# Substitutions in a nanobody against a FeoA domain-containing protein

The most distinctive residue of this site is a phenylalanine held out on a strand of the target, the bacterial Ferrous iron transporter FeoA domain-containing protein. Around it lie leucines, threonines and a scatter of charged side chains, so the surface offers a greasy center with a polar rim. The binder is a nanobody of 121 residues. Nothing here has been measured in a laboratory: the structures are computed, and each effect is called from a structure prediction model's own score for the interface.

Target sequence: MGKIEAAFHKRLKECPDQTVRLLVRVTGDISQATTRLTELGATVLRSFTLTDTVAVTCSGSTAAALLQEPWVQAIEEDRQVFTQSNGAENQGSSQGGKHDRNQDRVCTG

Starting binder sequence: QVQLVESGGGSVQAGGSLRLSCAASGYTSNIFAMAWFRQAPGKGDERVAVIFIATGTTNYADSVKGRFTISQDNAKNTVYLQMNSLKPEDTALYYCASESILGDGSVEVNWGQGTQVTVSS

Folding the sequences together gives this model.
């Protein structure tokens, strides 16, 4: 109980294909946890060995499936956004975002 | 680079209380989590308590649940460990640690020097 905040869990269920950024708190060996996360379809970004936490990206459906794993103690959305690619300020490019309409309103955070 | 300085250690009788402080300085805006560890003579290190800075979420070792409380003062970049109902087996060097996310995305762990807690029966 309490593995995930209720509003976030609802969003994962509503948006199973949405890529989400997670902090996953794990029990046991963190190296084994990172291997299992990769096998389950997550991309491991970094490990916090002091606090047994793994930062990943994955689909909403993968995030929800992690709740069934006994070695997953908790998951939460990773809100620590760093602009790591800001060295190139060529973001004025107007790629045709209008033609690539997303599923909008249901899957907005 | 984060520097950690502990304070508040000392001697106390069993049943007593102490409050430890860990003040962080340097690049503290990137701190992801802070933790308290302890090392008793002849024993390995034990992670006593953890706090995740952004959410305030906490976690405790079973040996201290219900007796110890970790908390934070974001304005001072300081975490505290309130230790109540102290027992002689809580005697240890207590030290804090931090995990920070650096600009390149890597994780840096920093350790304090520690503060001694002695609980006499």
């Amino acid at each position: 109980m309490g593995k995930i905040e209720a509003a976030f869990h609802k969003r994962l269920k509503e948006c199973p294909d949405q890529t989400v950024r997670l902090l996953v708190r794990v029990t046991g060996d963190i190296s084994q946890a990172t291997t299992r996360l990769t096998e389950l379809g997550a991309t491991v970004l970094r490990s916090f060995t002091l606090t047994d936490t793994v930062a990943v990206t994955c689909s909403g459906s993968t995030a929800a499936a992690l709740l069934q794993e006994p070695w997953v103690q908790a998951i939460e959305e990773d809100r620590q956004v760093f602009t790591q690619s800001n060295g190139a300020e060529n973001q004025g490019s107007s790629q045709g975002g209008k033609h690539d309409r997303n599923q909008d309103r249901v899957c907005t955070g | 680079q984060v520097q950690l300085v502990e304070s508040g250690g000392g001697s106390v009788q069993a049943g007593g209380s102490l409050r430890l402080s860990c003040a962080a300085s340097g690049y503290t805006s990137n701190i992801f989590a802070m933790a308290w560890f302890r090392q008793a003579p002849g024993k390995g290190d034990e992670r006593v308590a953890v706090i995740f800075i952004a959410t305030g979420t906490t976690n405790y070792a079973d040996s201290v649940k219900g007796r110890f409380t970790i908390s934070q003062d974001n304005a001072k970049n300081t975490v505290y460990l309130q230790m109540n109902s102290l027992k002689p087996e809580d005697t240890a060097l207590y030290y804090c640690a931090s995990e920070s996310i650096l600009g390149d995305g890597s994780v840096e762990v920093n350790w304090g020097q520690g503060t001694q807690v002695t609980v006499s029966s």

The phenylalanine is target Phe48. In the starting model, binder Phe32 in CDR1 packs against it and target Leu23, while Ile101 and Val107 in CDR3 cover Phe48 and target Arg46. Binder Glu99, also in CDR3, hydrogen-bonds through its side chain to the backbone of target Thr49 and Leu50 and to Thr51. Framework Arg47 pairs with target Asp52. In CDR2, binder Val50 and Phe52 lie over Thr51. This design is the first baseline; each round is compared with the baseline of the moment, which changes only when a variant is predicted to do better.

## Glu99Asp

Here is the predicted call for Glu99Asp: binding is down. In the baseline, this CDR3 glutamate packs on target Phe48 and Leu50 and hydrogen-bonds to the strand around them. Aspartate keeps the packing but loses every one of those hydrogen bonds, and binder Trp111 also lets go of Leu50. The likely reason is length: aspartate carries the same charge on a shorter side chain. The baseline stays as it was.

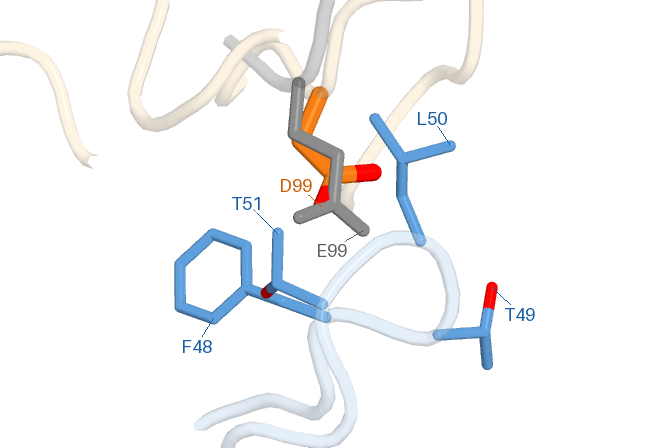
Glu99Asp in close-up, with the old side chain gray, the new one orange and target residues Phe48, Thr49, Leu50 and Thr51 blue. Throughout, dashed lines are the polar contacts of just the one model drawn; only those that persist from model to model count as bonds in the text.

## Gly105Leu

Note: Gly105Leu is expected to weaken the complex with the target. Gly105 sits in CDR3, where its backbone hydrogen-bonds to target Arg46. With leucine, that bond is gone, the new side chain rests on target Leu45 instead, and the whole pose shifts. Leucine adds bulk where glycine has no side chain, which probably disturbs the close approach. The baseline is unchanged.

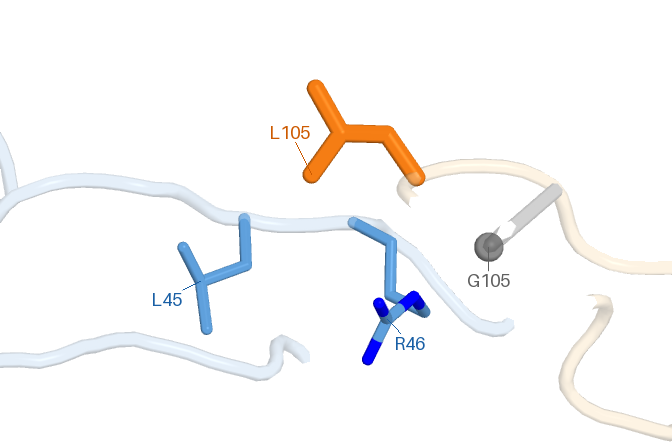
Close-up of Gly105Leu with target residues Leu45 and Arg46.

## Phe52Leu with Ile101Glu

The pair Phe52Leu and Ile101Glu is predicted to be unfavorable for binding. In CDR2, Leu52 keeps the contact with target Thr51 but gives up the one with Arg25. In CDR3, Glu101 still lies against Arg46 and Phe48 and adds a salt bridge to Arg46, yet the backbone bond from binder Gly105 to Arg46 disappears. A charge placed against the aromatic Phe48 may cost more than the salt bridge returns, though the two substitutions cannot be separated here. Neither is kept.

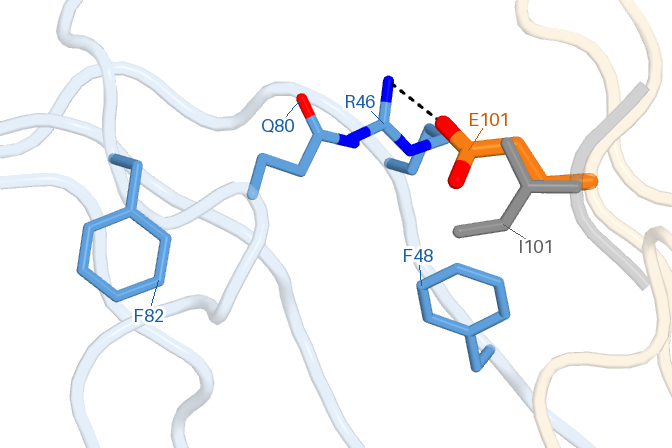
Close-up of Ile101Glu with target residues Arg46, Phe48, Gln80 and Phe82.

## Phe52Asn with Val107Asn

Here is the predicted call for Phe52Asn plus Val107Asn: binding is down. Phe52 had packed on target Arg25 and Thr51; Asn52 makes only glancing contact with Leu23 and Glu76. In CDR3, Val107 had covered Arg46 and Phe48, whereas Asn107 hydrogen-bonds to Arg46 and to the backbone of Ser47. The pose shifts, and binder Glu99 loses its bond to Thr51. New polar contacts seem a poor trade for lost hydrophobic cover, but the blame cannot be divided between the two positions. The baseline holds.

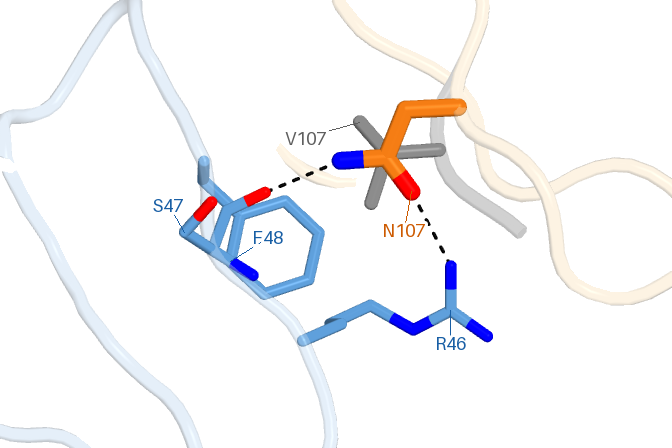
Close-up of Val107Asn with target residues Arg46, Ser47 and Phe48.

## Glu99Pro with Val107Leu

Note: Glu99Pro together with Val107Leu is expected to weaken the complex with the target, and by a large margin. The model no longer settles on a placement it trusts, so the new contacts cannot be read. What is clear is that proline has no carboxylate to replace the hydrogen bonds Glu99 makes to target Thr49, Leu50 and Thr51. That loss is a plausible cause, although Val107Leu may contribute. Both substitutions are dropped.

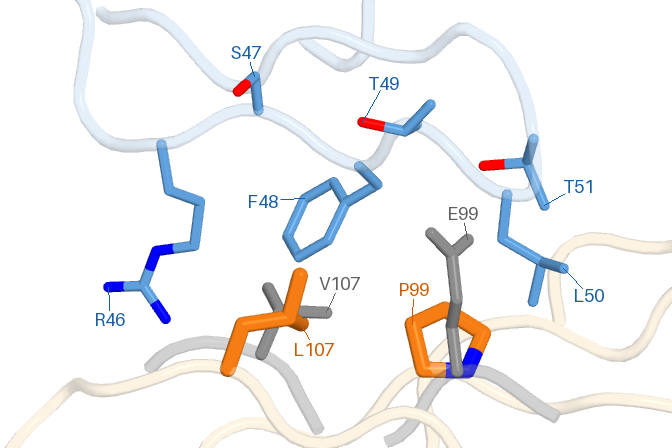
Close-up of Glu99Pro and Val107Leu with target residues Arg46, Ser47, Phe48, Thr49, Leu50 and Thr51.

## Val50Gln with Gly103Leu

The pair Val50Gln and Gly103Leu is predicted to be favorable for binding. In CDR2, Gln50 rests on target Thr51 just as Val50 did. Nearby, binder Phe52 moves off Thr51 and onto Thr53 and Glu76, and binder Thr55 gains a hydrogen bond to Glu76. Residue 103, in CDR3, has no steady target contact before or after. A polar side chain may suit the threonine-rich strand better than valine, but the round does not show which substitution helps. Both are carried forward into the new baseline.

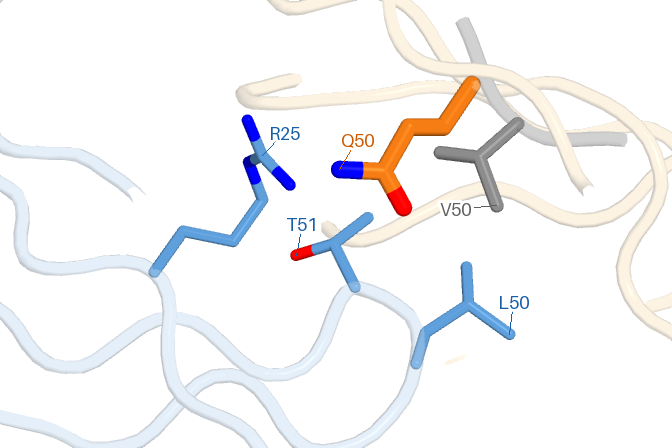
Close-up of Val50Gln with target residues Arg25, Leu50 and Thr51.

## Phe32Ser

Here is the predicted call for Phe32Ser: binding is sharply down. In the baseline, this CDR1 phenylalanine packs on target Leu23, Phe48 and Gln80. With serine, the model finds no arrangement it can vouch for, so no replacement contacts can be described. Because this is a single substitution, the loss belongs to position 32; serine is small and polar, and probably cannot fill the hydrophobic role of the ring. Phe32 is retained.

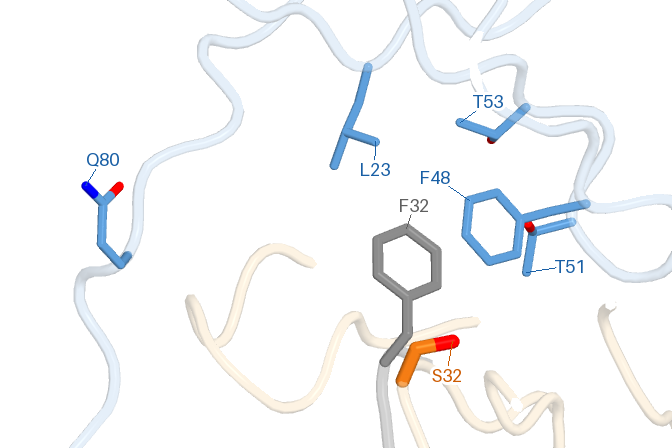
Close-up of Phe32Ser with target residues Leu23, Phe48, Thr51, Thr53 and Gln80.

## Phe52Ile

Note: Phe52Ile is expected to strengthen the complex with the target. On the face of it, contact is lost: the CDR2 phenylalanine packs on target Leu23, Thr53 and Glu76, while Ile52 only grazes Leu23 and Glu76. Its neighbors do more, however. Binder Gln50 now hydrogen-bonds to the backbone of Thr51, and binder Thr55 packs on Glu76. The smaller side chain may leave them room to do so. Ile52 joins the baseline.

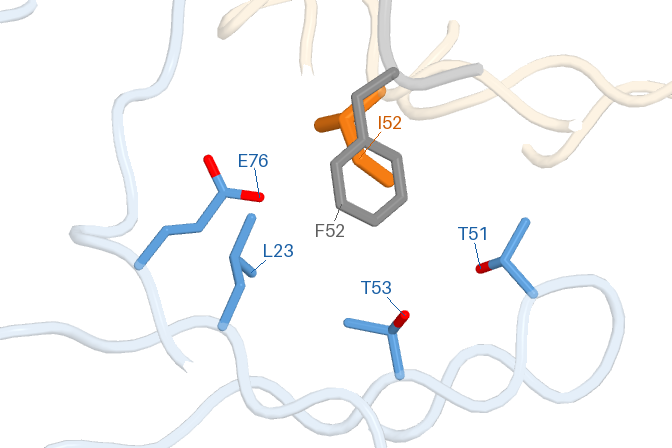
Close-up of Phe52Ile with target residues Leu23, Thr51, Thr53 and Glu76.

## Phe32Ser with Asn59Tyr

The pair Phe32Ser and Asn59Tyr is predicted to be strongly unfavorable for binding. Ser32 keeps only a faint touch on target Phe48 and none on Leu23. In CDR2, Tyr59 packs on target Arg25 just as Asn59 did. Binder Glu99 picks up contacts with Thr51, while Gln50 loses its hydrogen bond to that residue's backbone. The missing hydrophobic ring at position 32 is the likeliest cause, in line with the earlier round of Phe32Ser alone. The baseline does not change.

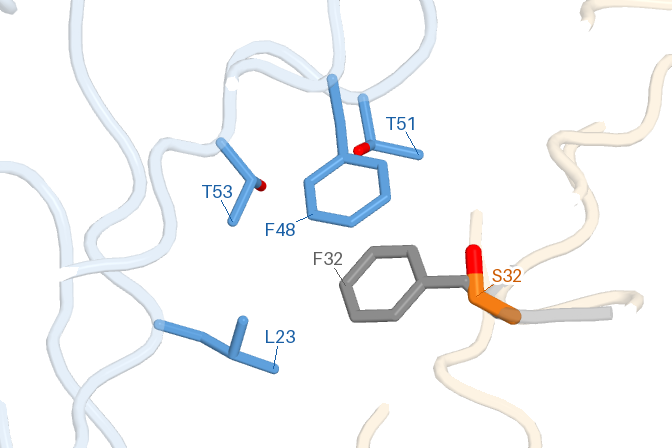
Close-up of Phe32Ser with target residues Leu23, Phe48, Thr51 and Thr53.

## Ala54Lys with Val109Ile

Here is the predicted call for Ala54Lys plus Val109Ile: binding is up. Ala54, in CDR2, has no steady contact with the target. Lys54 forms a salt bridge with target Asp78 and hydrogen-bonds to the backbone of Arg79. In CDR3, Ile109 packs on Leu50 as Val109 did. Opposite charges meeting at the rim offer a natural explanation, though Val109Ile could share the credit. Both substitutions enter the baseline.

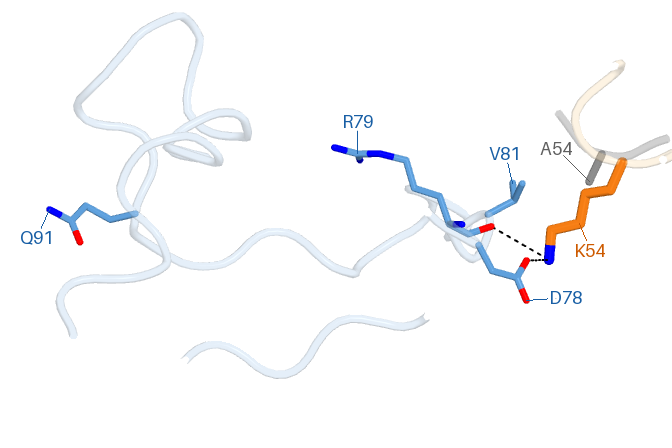
Close-up of Ala54Lys with target residues Asp78, Arg79, Val81 and Gln91.

## Ile101Lys

Note: Ile101Lys is expected to weaken the complex with the target. Lys101 still packs on target Arg46 and Phe48, as the CDR3 isoleucine does, but it brings a positive charge close to the positive charge of Arg46. Repulsion between the two is the simple inference. The baseline keeps Ile101.

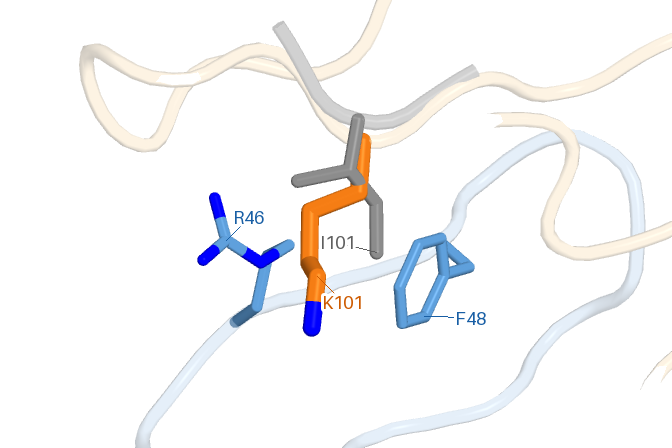
Close-up of Ile101Lys with target residues Arg46 and Phe48.

## Phe32His with Ala97Val

The pair Phe32His and Ala97Val is predicted to be strongly unfavorable for binding. His32 still packs on target Leu23 and Phe48, and Val97, in CDR3, still packs on Leu50. The one recorded loss is the contact between binder Ile109 and Leu50. These contacts hardly account for so large a drop; histidine is aromatic but more polar than phenylalanine, which may matter, and the part played by Val97 is unknown. Neither substitution is kept.

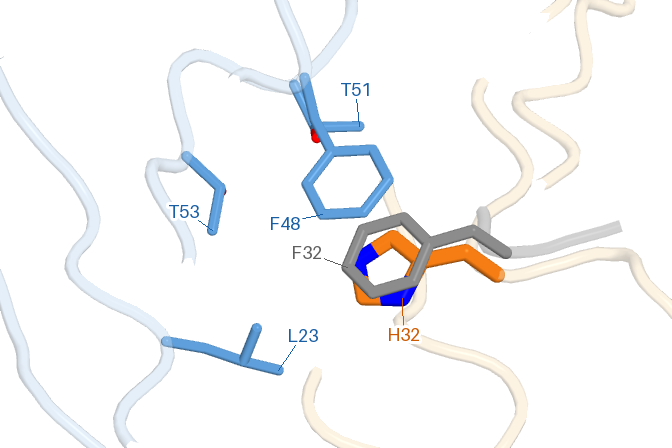
Close-up of Phe32His with target residues Leu23, Phe48, Thr51 and Thr53.

## Ile52Tyr with Ala97Trp

Here is the predicted call for Ile52Tyr plus Ala97Trp: binding is sharply down. Before the change, Ile52 lightly touches target Leu23 and Glu76, and Ala97 packs on Leu50. Afterward the model offers no dependable placement, so neither new side chain can be assigned contacts. Both replacements are much larger than the originals, and crowding is a reasonable suspicion, but nothing shows which one does the harm. The baseline remains.

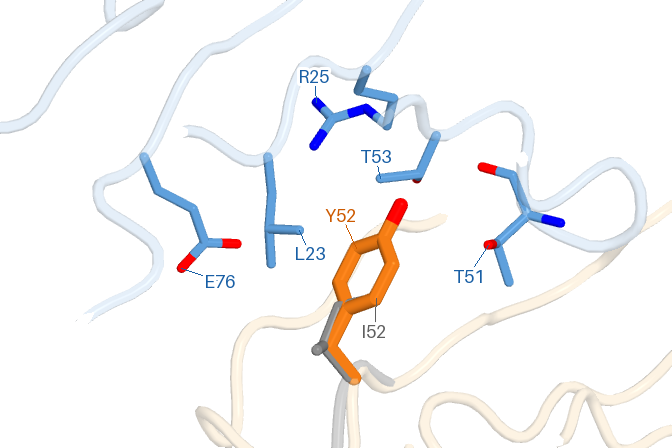
Close-up of Ile52Tyr, the variant laid onto the earlier design's pose, with target residues Leu23, Arg25, Thr51, Thr53 and Glu76.

## Thr57Ile with Ala97Val

Note: Thr57Ile together with Ala97Val is expected to weaken the complex with the target, again by a large margin. Thr57, in CDR2, both packs on and hydrogen-bonds to target Glu76; Ile57 only packs. Binder Thr55 also loses its contacts with Glu76, and Gln50 loses its bond to the Thr51 backbone. Val97 keeps its place on Leu50. Isoleucine has no hydroxyl with which to satisfy a charged glutamate, a likely part of the problem, though Ala97Val is present too. Both are set aside.

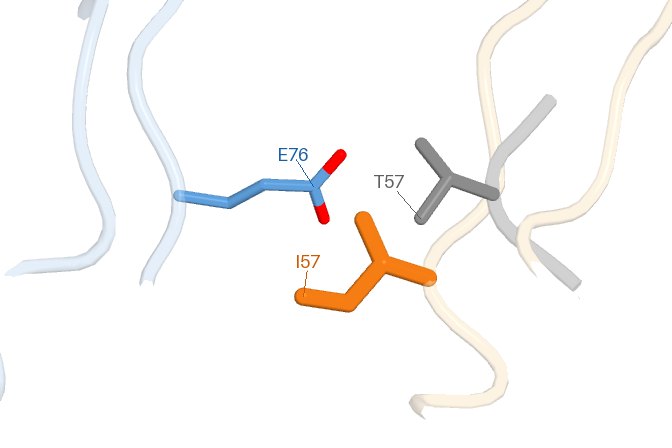
Close-up of Thr57Ile with target residue Glu76.

## Glu99Ala with Val107Tyr

The pair Glu99Ala and Val107Tyr is predicted to be strongly unfavorable for binding. Glu99 hydrogen-bonds to target Thr49, Leu50 and Thr51, and Val107 packs on Arg46 and Phe48. In the variant, neither residue has a position the model is sure of. Alanine lacks the carboxylate that makes those bonds, which may explain much of the fall, but the larger Tyr107 cannot be cleared. The baseline is untouched.

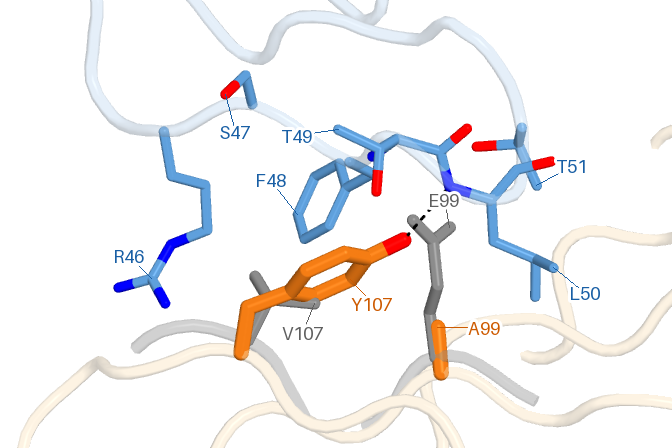
Close-up of Val107Tyr and Glu99Ala with target residues Arg46, Ser47, Phe48, Thr49, Leu50 and Thr51.

## Phe32Gly with Ser98Val

Here is the predicted call for Phe32Gly plus Ser98Val: binding is sharply down. Gly32 has no steady contact with the target, so the packing on Leu23 and Phe48 vanishes. In CDR3, residue 98 merely brushes Leu50, as serine or as valine. Glycine has no side chain to cover the hydrophobic patch, the probable reason for the drop, even if Ser98Val is not excluded. Phe32 and Ser98 stay.

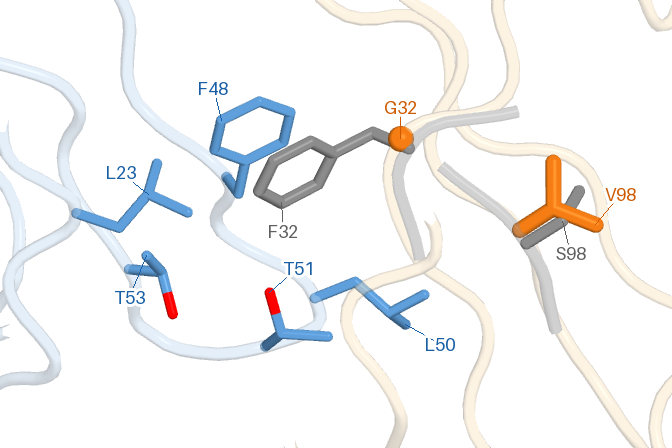
Close-up of Phe32Gly and Ser98Val with target residues Leu23, Phe48, Leu50, Thr51 and Thr53.

## Phe32Leu

Note: Phe32Leu is expected to weaken the complex with the target, and heavily. Leu32 still packs on target Phe48 but no longer on Leu23. This single substitution is informative because leucine is itself hydrophobic. Greasiness alone appears insufficient at position 32; the broad aromatic ring seems to matter as well. The baseline keeps the phenylalanine.

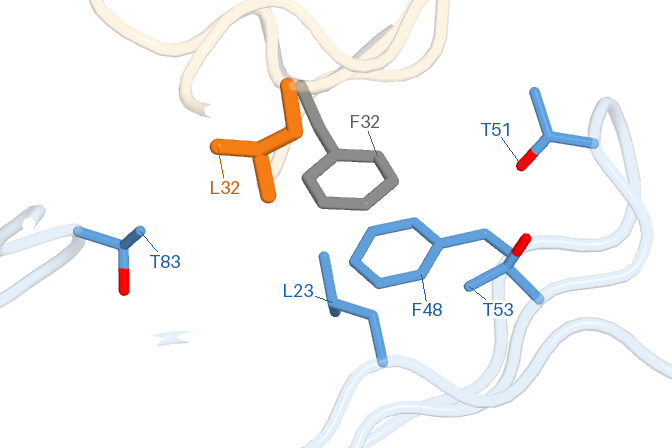
Close-up of Phe32Leu with target residues Leu23, Phe48, Thr51, Thr53 and Thr83.

## Phe32Ile with Thr55Val

The pair Phe32Ile and Thr55Val is predicted to be strongly unfavorable for binding. Phe32 packs on target Leu23 and Phe48, and Thr55 packs on and hydrogen-bonds to Glu76. The variant has no pose firm enough to read. Isoleucine lacks the ring and valine lacks the hydroxyl, so either loss could be responsible. Neither substitution is carried forward.

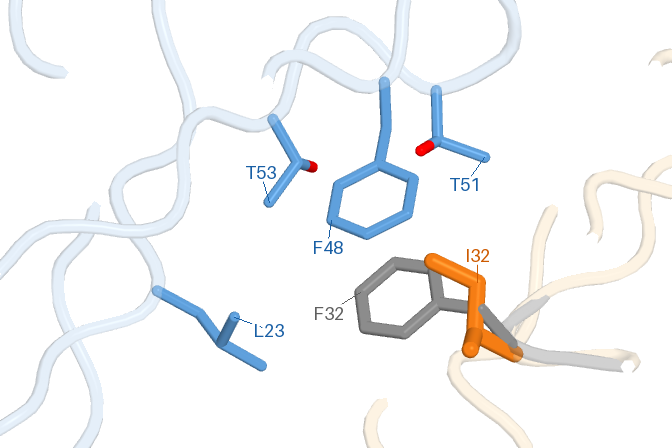
Close-up of Phe32Ile, the variant laid onto the earlier design's pose, with target residues Leu23, Phe48, Thr51 and Thr53.

## The final design

The best design is therefore the baseline set by Ala54Lys with Val109Ile, which also carries Val50Gln, Gly103Leu and Phe52Ile. It is predicted to bind far better than the starting design, and its modelled interface is confident.

Final binder sequence: QVQLVESGGGSVQAGGSLRLSCAASGYTSNIFAMAWFRQAPGKGDERVAQIIIKTGTTNYADSVKGRFTISQDNAKNTVYLQMNSLKPEDTALYYCASESILLDGSVEINWGQGTQVTVSS

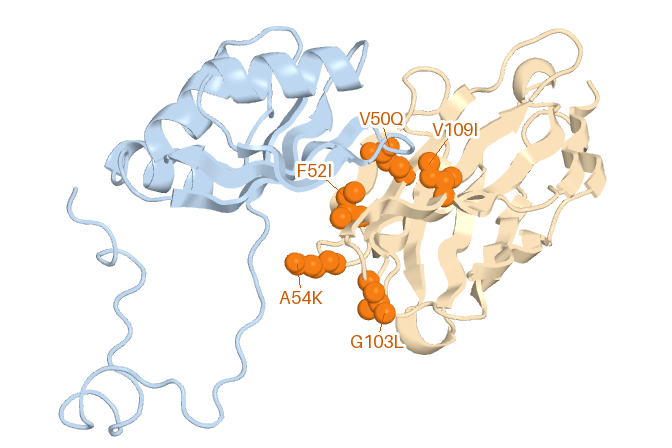
The whole final complex, with the target pale blue, the binder pale orange and the side chains that differ from the start shown as orange spheres.

## What this target wants from a binder

The predictions favor a phenylalanine at binder position 32, against target Leu23 and Phe48. Serine and leucine each fail badly there on their own, and histidine, glycine and isoleucine fail in company with other substitutions.

Position 99 favors glutamate, long enough to hydrogen-bond along target residues Thr49 to Thr51. Shortening it to aspartate is enough to lower the prediction; alanine and proline do far worse, though each was paired with a change at Val107.

Around target Arg46 and Phe48, position 101 favors uncharged, hydrophobic isoleucine. Lysine is unfavorable alone, and glutamate is unfavorable in a pair despite its salt bridge. Val107 is best left in place on present evidence, but asparagine, leucine and tyrosine were all tested alongside other changes. Gly105 should stay small.

In CDR2, isoleucine is preferred to phenylalanine at position 52. Glutamine at 50 and lysine at 54 come with predicted gains, the latter by reaching target Asp78, but each arrived with a partner. Threonines at 55 and 57 suit target Glu76, and replacing either with a purely hydrophobic residue looks risky, again from paired evidence.

Enlarging Ala97, which sits on target Leu50, coincides with a large predicted loss every time, never in isolation. Binder Arg47, which pairs with target Asp52, was never varied; its contacts alone argue for keeping it. In short, the predictions favor an aromatic ring and hydrophobic cover at the center, with well-matched polar and charged groups at the rim.